# Replacements in a minibinder against an Hcp1 family effector

The target was a type VI secretion system effector of the Hcp1 family, from Planctomycetia.

Target sequence: MILLKLDGVTGDSQIPGYEDWIACTSCSWNIERTFSESAKAGTLDVNVGVAEIPPITLGKSFDVASVYLMQNAIAGGALGTAAQIHFLSTSGTEGTGAIYLEYKLFNPIVASWSISGDEDERPTEEVTLWYWKIWMQYYASTDGKNYVGKGNKGWDRTKNKSWDGK

Starting binder sequence: SPSSAGFTPAFRRAAERFLEAARRGASNRELLRLFAELLAAAKDDEIVDAGKILLVVARRSAEPPLSFSDLSPEEREELVRILERRRRQ

All structures and binding outcomes here were computed predictions, and none was measured experimentally.

1. Changing binder phenylalanine 35 to valine and leucine 83 to glutamine was predicted to be severely damaging. In the starting design, which served as the parent sequence, Phe35 in helix 2 lay against target Met70, and Leu83 in helix 4 against target Gln71. The variant could not be placed reliably on the target. A smaller side chain and a more polar one may both have weakened the packing, but their effects could not be separated.

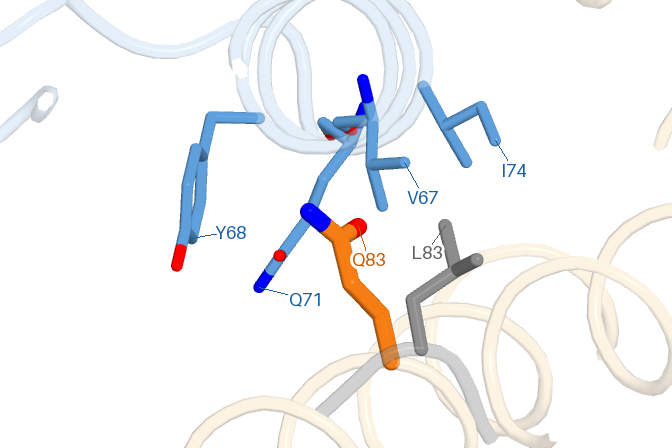
Leucine 83 to glutamine, overlaid on the parent's pose near target Val67, Tyr68, Gln71 and Ile74, with the old side chain gray, the new one orange and target residues blue. Each close-up shows one of several predicted models, with close polar atoms joined by dashes; the discussion ignores those that don't recur across predictions.

2. Replacing alanine 62 with glycine was predicted to be advantageous. Neither residue at this binder loop position made lasting contact with the target, but binder Phe68 gained packing against target Ala73 and Trp113. Glycine allows more backbone conformations, which may have let the loop settle closer. This variant became the parent sequence.

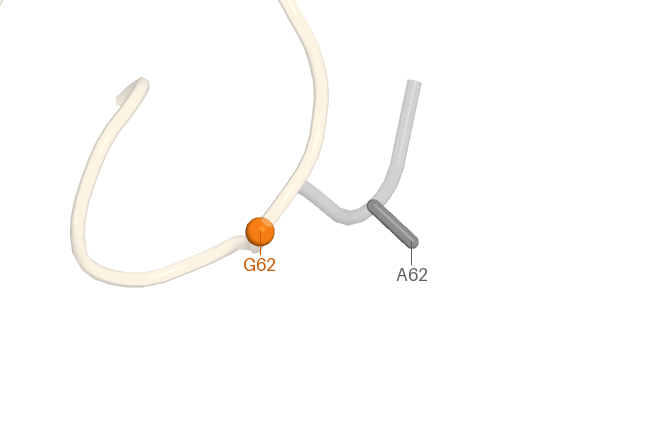
Alanine 62 to glycine, with no target residue near enough to draw.

3. For glycine 51 to serine, the prediction was severely damaging. Gly51, in binder helix 3, had only grazed target Phe62, Ile115 and Pro123, and with serine no dependable binding arrangement emerged. The helix probably sat too close to this nonpolar patch to accommodate a side chain and its hydroxyl.

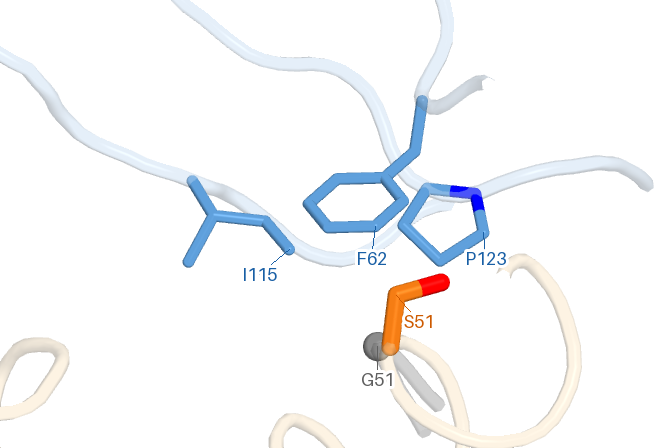
Glycine 51 to serine beside target Phe62, Ile115 and Pro123.

4. Isoleucine 47 to leucine, together with glutamate 84 to arginine, was predicted to be very damaging. Ile47 in helix 3 had rested on target Phe62, Asp63, Val64 and Val67, whereas leucine kept only the valines. Position 84 in helix 4 merely brushed target Gln71 either way. Binder Arg88 gained a salt bridge to target Asp12 and packing on Val64, while binder Asp44 and Arg87 lost target Val64 and Tyr68, respectively. Leucine's different branching may have fitted poorly, although the charge reversal could also have contributed.

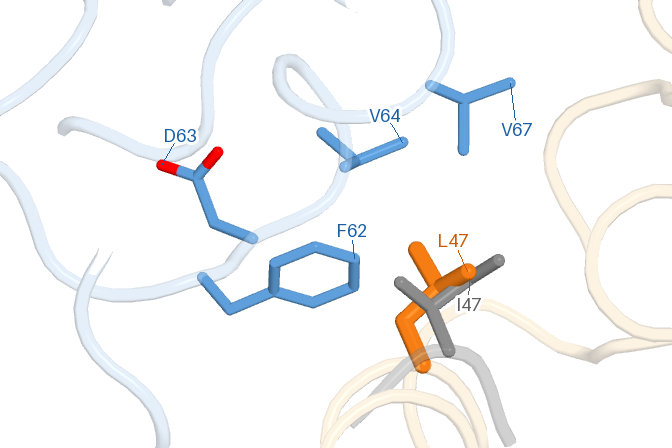
Isoleucine 47 to leucine beside target Phe62, Asp63, Val64 and Val67.

5. The pairing of leucine 54 to tyrosine with valine 57 to alanine was predicted to be advantageous. Both sat in helix 3. Tyr54 packed against target Ile115 as leucine had, and position 57 had no regular partner before or after. A broader ring might cover Ile115 better, and alanine favors helices, but the contacts did not reveal which mattered. Both replacements entered the parent sequence.

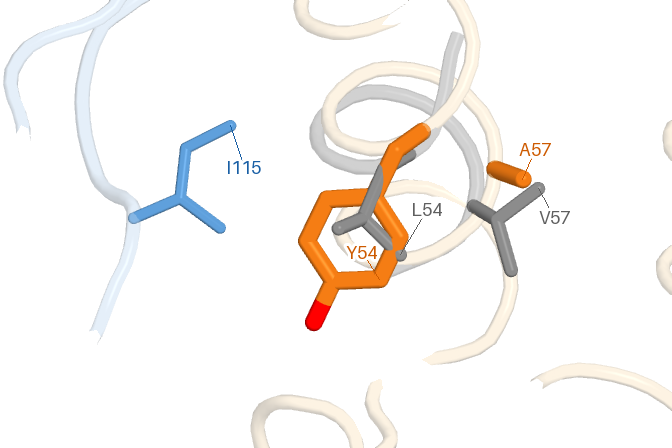
Leucine 54 to tyrosine and valine 57 to alanine, with target Ile115.

6. Arginine 88 to serine was predicted to be tolerated, with little change. Neither side chain at this helix 4 position engaged the target consistently, so the positive charge appeared dispensable. The parent sequence was kept.

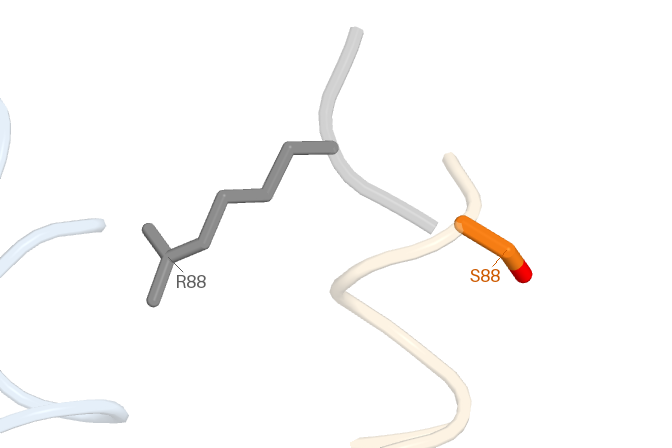
Arginine 88 to serine, with the parent overlaid on the variant's pose and no target residue within drawing range.

7. Shortening glutamate 84 to aspartate was predicted to be neutral. In the current parent, Glu84 hydrogen-bonded to target Gln71, and aspartate preserved that bond. The backbone of binder Val80 also gained a hydrogen bond to Gln71. Either acid seemed able to partner the target's amide, and glutamate stayed.

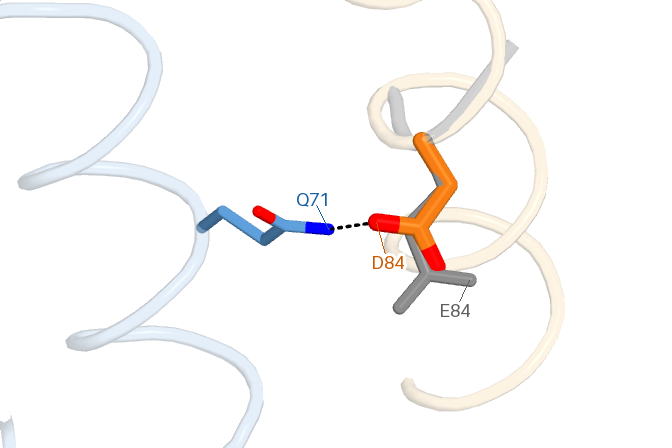
Glutamate 84 to aspartate beside target Gln71.

8. A variant carrying isoleucine 47 to serine and arginine 59 to lysine was predicted to be severely damaging. Ile47 had covered target Phe62, Asp63 and Val64, while Arg59, further along helix 3, had hydrogen-bonded to the backbone of target Gly117. The variant found no convincing position on the target. Serine removed nonpolar bulk, and lysine kept the charge without arginine's broad hydrogen-bonding group. Either could have been responsible.

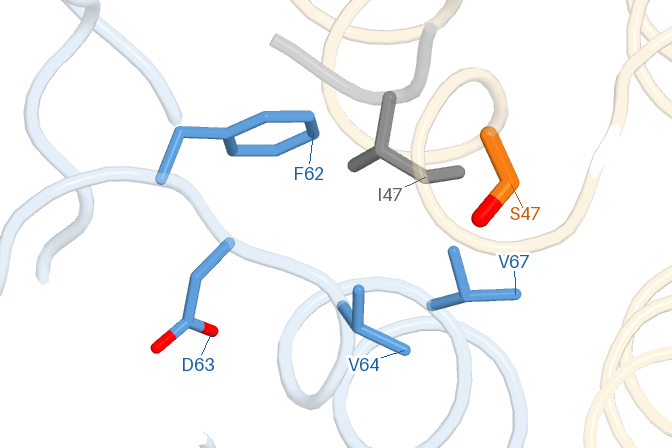
Isoleucine 47 to serine, overlaid on the parent's pose near target Phe62, Asp63, Val64 and Val67.

9. Arginine 86 to methionine plus arginine 88 to isoleucine was predicted to be highly damaging. Arg86 in helix 4 had leaned on target Val67, whereas Arg88 had no stable partner. The modelled complex became too uncertain to assign new contacts. Since position 88 had accepted serine, losing Arg86 was the likelier cause, though this was not tested alone.

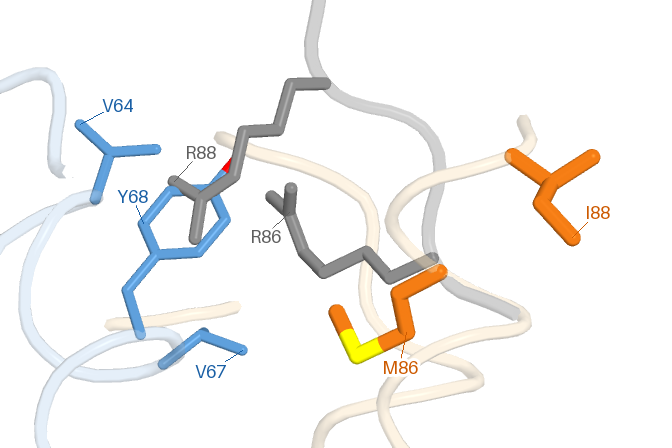
Arginine 86 to methionine and arginine 88 to isoleucine, with target Val64, Val67 and Tyr68.

10. On its own, arginine 88 to methionine was predicted to be tolerated, performing about like the parent sequence, which was retained. Methionine, like arginine, made no persistent target contact. The position had now accepted both polar and nonpolar residues, adding to the suspicion that position 86 had mattered more in variant 9.

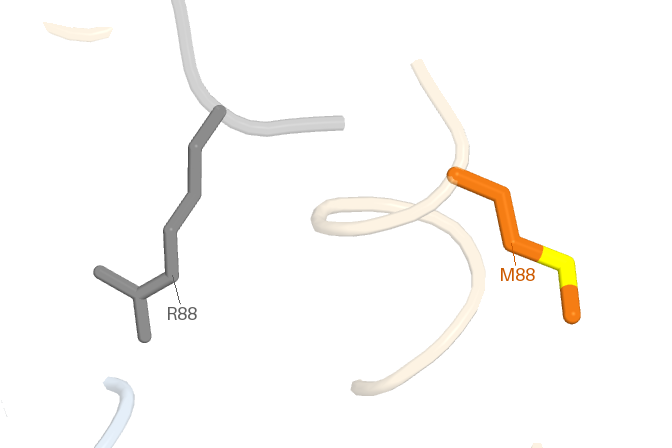
Arginine 88 to methionine, with the parent overlaid on the variant's pose and no target residue close enough to show.

11. Combining leucine 32 to arginine with valine 56 to glutamine was predicted to be severely damaging. Leu32 in helix 2 had lightly touched target Met70, a contact arginine lost. Position 56 in helix 3 held no steady contact in either form. Binder Ile47 and Leu71 gained packing on target Val67 and Ile74, respectively, but binder Phe68 lost target Ala73, and Val80 lost Gln71. These shifts did not clearly explain so large a setback. Polar replacements may have disturbed the binder's own packing.

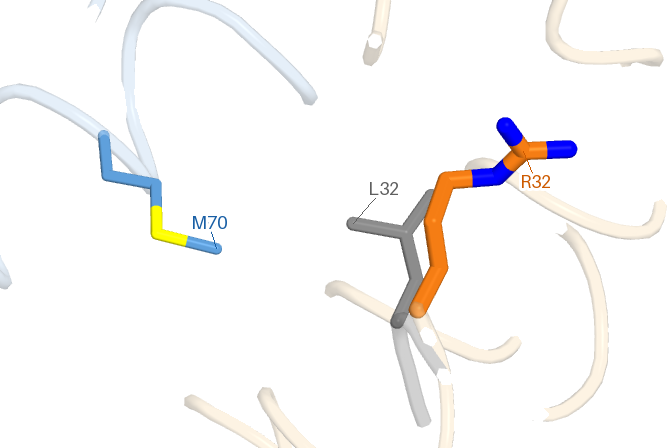
Leucine 32 to arginine near target Met70.

12. Valine 80 to tyrosine with glutamate 84 to asparagine was predicted to be damaging. Tyr80 retained valine's packing on target Gln71 and Ala75 and added a backbone hydrogen bond to Gln71, while binder Ile47 picked up target Val67. Asn84, however, only skimmed Gln71, losing the hydrogen bond that both acids had made. That loss or crowding by the ring could have outweighed the gains.

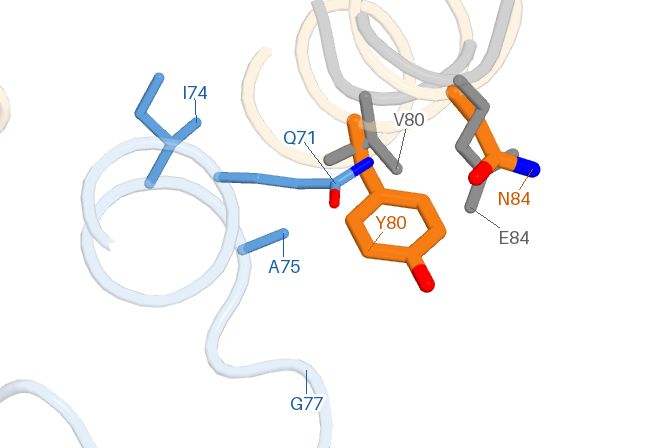
Valine 80 to tyrosine and glutamate 84 to asparagine, with target Gln71, Ile74, Ala75 and Gly77.

13. With glycine 51 to alanine and arginine 86 to leucine, the predicted outcome was severely damaging. Gly51 had sat just against target Phe62, Ile115 and Pro123, and Arg86 against target Val67. No trustworthy complex was obtained for the variant. Given the serine result, even a methyl group may have been too much at position 51, but this variant also removed Arg86, as variant 9 had.

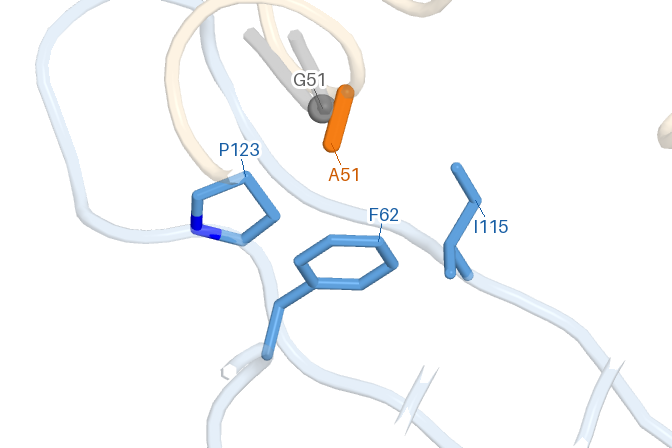
Glycine 51 to alanine beside target Phe62, Ile115 and Pro123.

14. The replacement of lysine 52 with tyrosine was predicted to be damaging. Lys52 in helix 3 had packed on target Pro123. Tyrosine kept that contact, added packing on target Glu121, and hydrogen-bonded to the backbone of Glu121 and Arg122. The extra contacts therefore did not explain the outcome. A flexible, positive side chain may simply have suited this acidic target loop better.

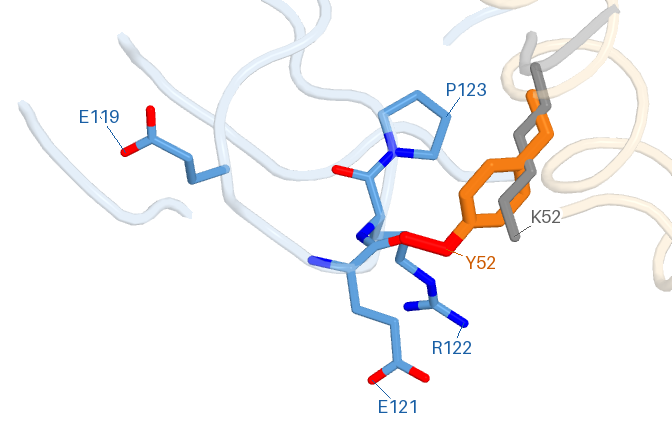
Lysine 52 to tyrosine beside target Glu119, Glu121, Arg122 and Pro123.

15. Exchanging valine 80 for glutamine was predicted to be damaging. Gln80 still lay against target Gln71 and Ala75 and added a hydrogen bond to Gln71. Binder Arg59 also gained packing and a salt bridge with target Glu119. The contacts alone gave no reason for the decline, but together with the tyrosine variant, it suggested that this spot preferred a compact nonpolar residue.

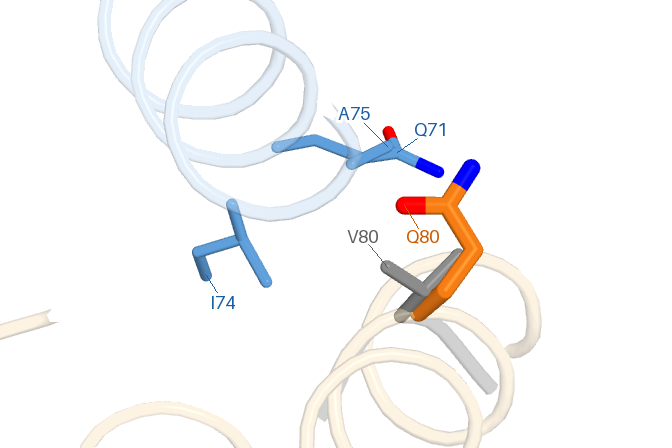
Valine 80 to glutamine beside target Gln71, Ile74 and Ala75.

16. Leucine 79 to glutamine was predicted to be damaging. Both residues at this helix 4 position packed on target Ile74, but with glutamine, binder Phe68 lost its contact with target Ala73. An amide was probably a poorer partner for isoleucine's hydrocarbon surface and may have loosened the neighboring packing.

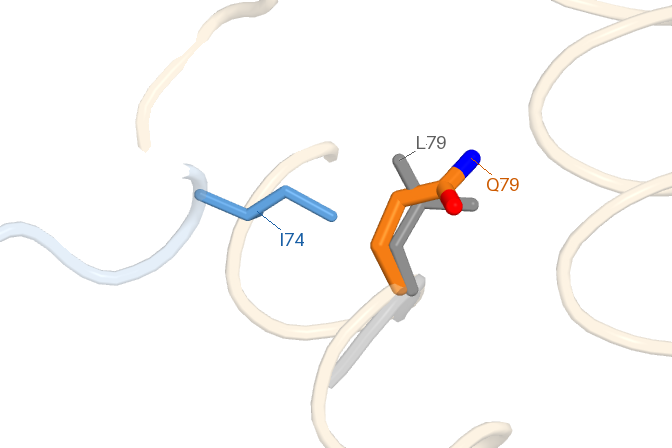
Leucine 79 to glutamine beside target Ile74.

17. Proline 65 to glycine, along with leucine 66 to proline, was predicted to be advantageous. Neither original loop residue had held a target contact. Gly65 still made none, but Pro66 packed against target Trp113, and binder Arg59 gained a salt bridge to target Glu119. Proline rings pack well on aromatic faces, and the adjacent glycine may have helped the loop turn, although neither was tested separately. Both replacements were kept.

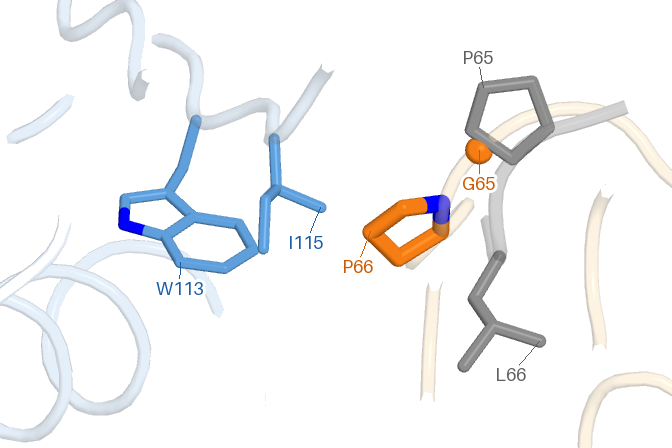
Leucine 66 to proline and proline 65 to glycine, with target Trp113 and Ile115.

Variant 17 was the best design overall, with predicted binding far better than the start and a confidently modelled interface. It carried Tyr54, Ala57, Gly62, Gly65 and Pro66.

Final binder sequence: SPSSAGFTPAFRRAAERFLEAARRGASNRELLRLFAELLAAAKDDEIVDAGKIYLVAARRSGEPGPSFSDLSPEEREELVRILERRRRQ

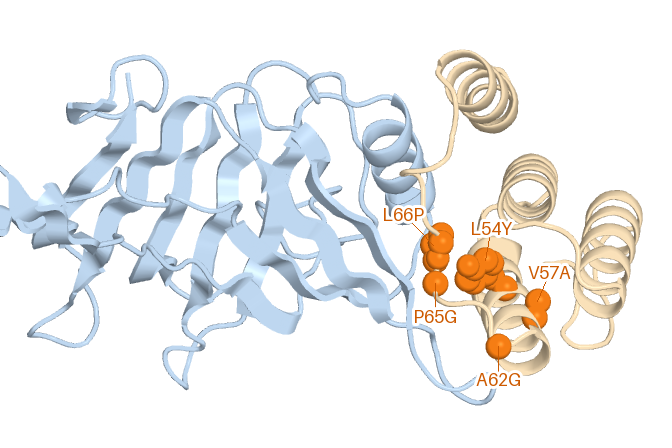
The final complex, with the target pale blue, the binder pale orange and side chains that differ from the start as orange spheres.

The predictions favored largely nonpolar cover for the target's helical face. Binder Phe35 lay on target Met70, Phe68 on Met70, Ala73, Ile74 and Trp113, Leu79 on Ile74, and Val80 and Leu83 around Gln71. At the edges, binder Arg76 hydrogen-bonded to the backbone of target Ile74, an acid at position 84 partnered Gln71, and Arg86 and Arg87 rested on Val67 and Tyr68.

Along binder helix 3, they favored isoleucine at 47 against target Phe62, Asp63 and Val64, glycine at 51, and Tyr54 and Leu55 over target Ile115. Positive residues suited the acidic target loop, with binder Lys52 on Pro123 and Arg59 forming salt bridges to Asp118 and Glu119 in the final design. The binder's own loop did best with glycines at 62 and 65 and a proline at 66 that reached target Trp113, while position 88 was permissive.

The predictions argued against a side chain at binder position 51, glutamine at 79 or 80, and tyrosine at 52. Replacements at 32, 35, 47, 56, 59, 83 and 86 also looked risky, though these were tested only in pairs. Added hydrogen bonds alone were a poor guide, since several variants gained them and were still predicted to bind less well.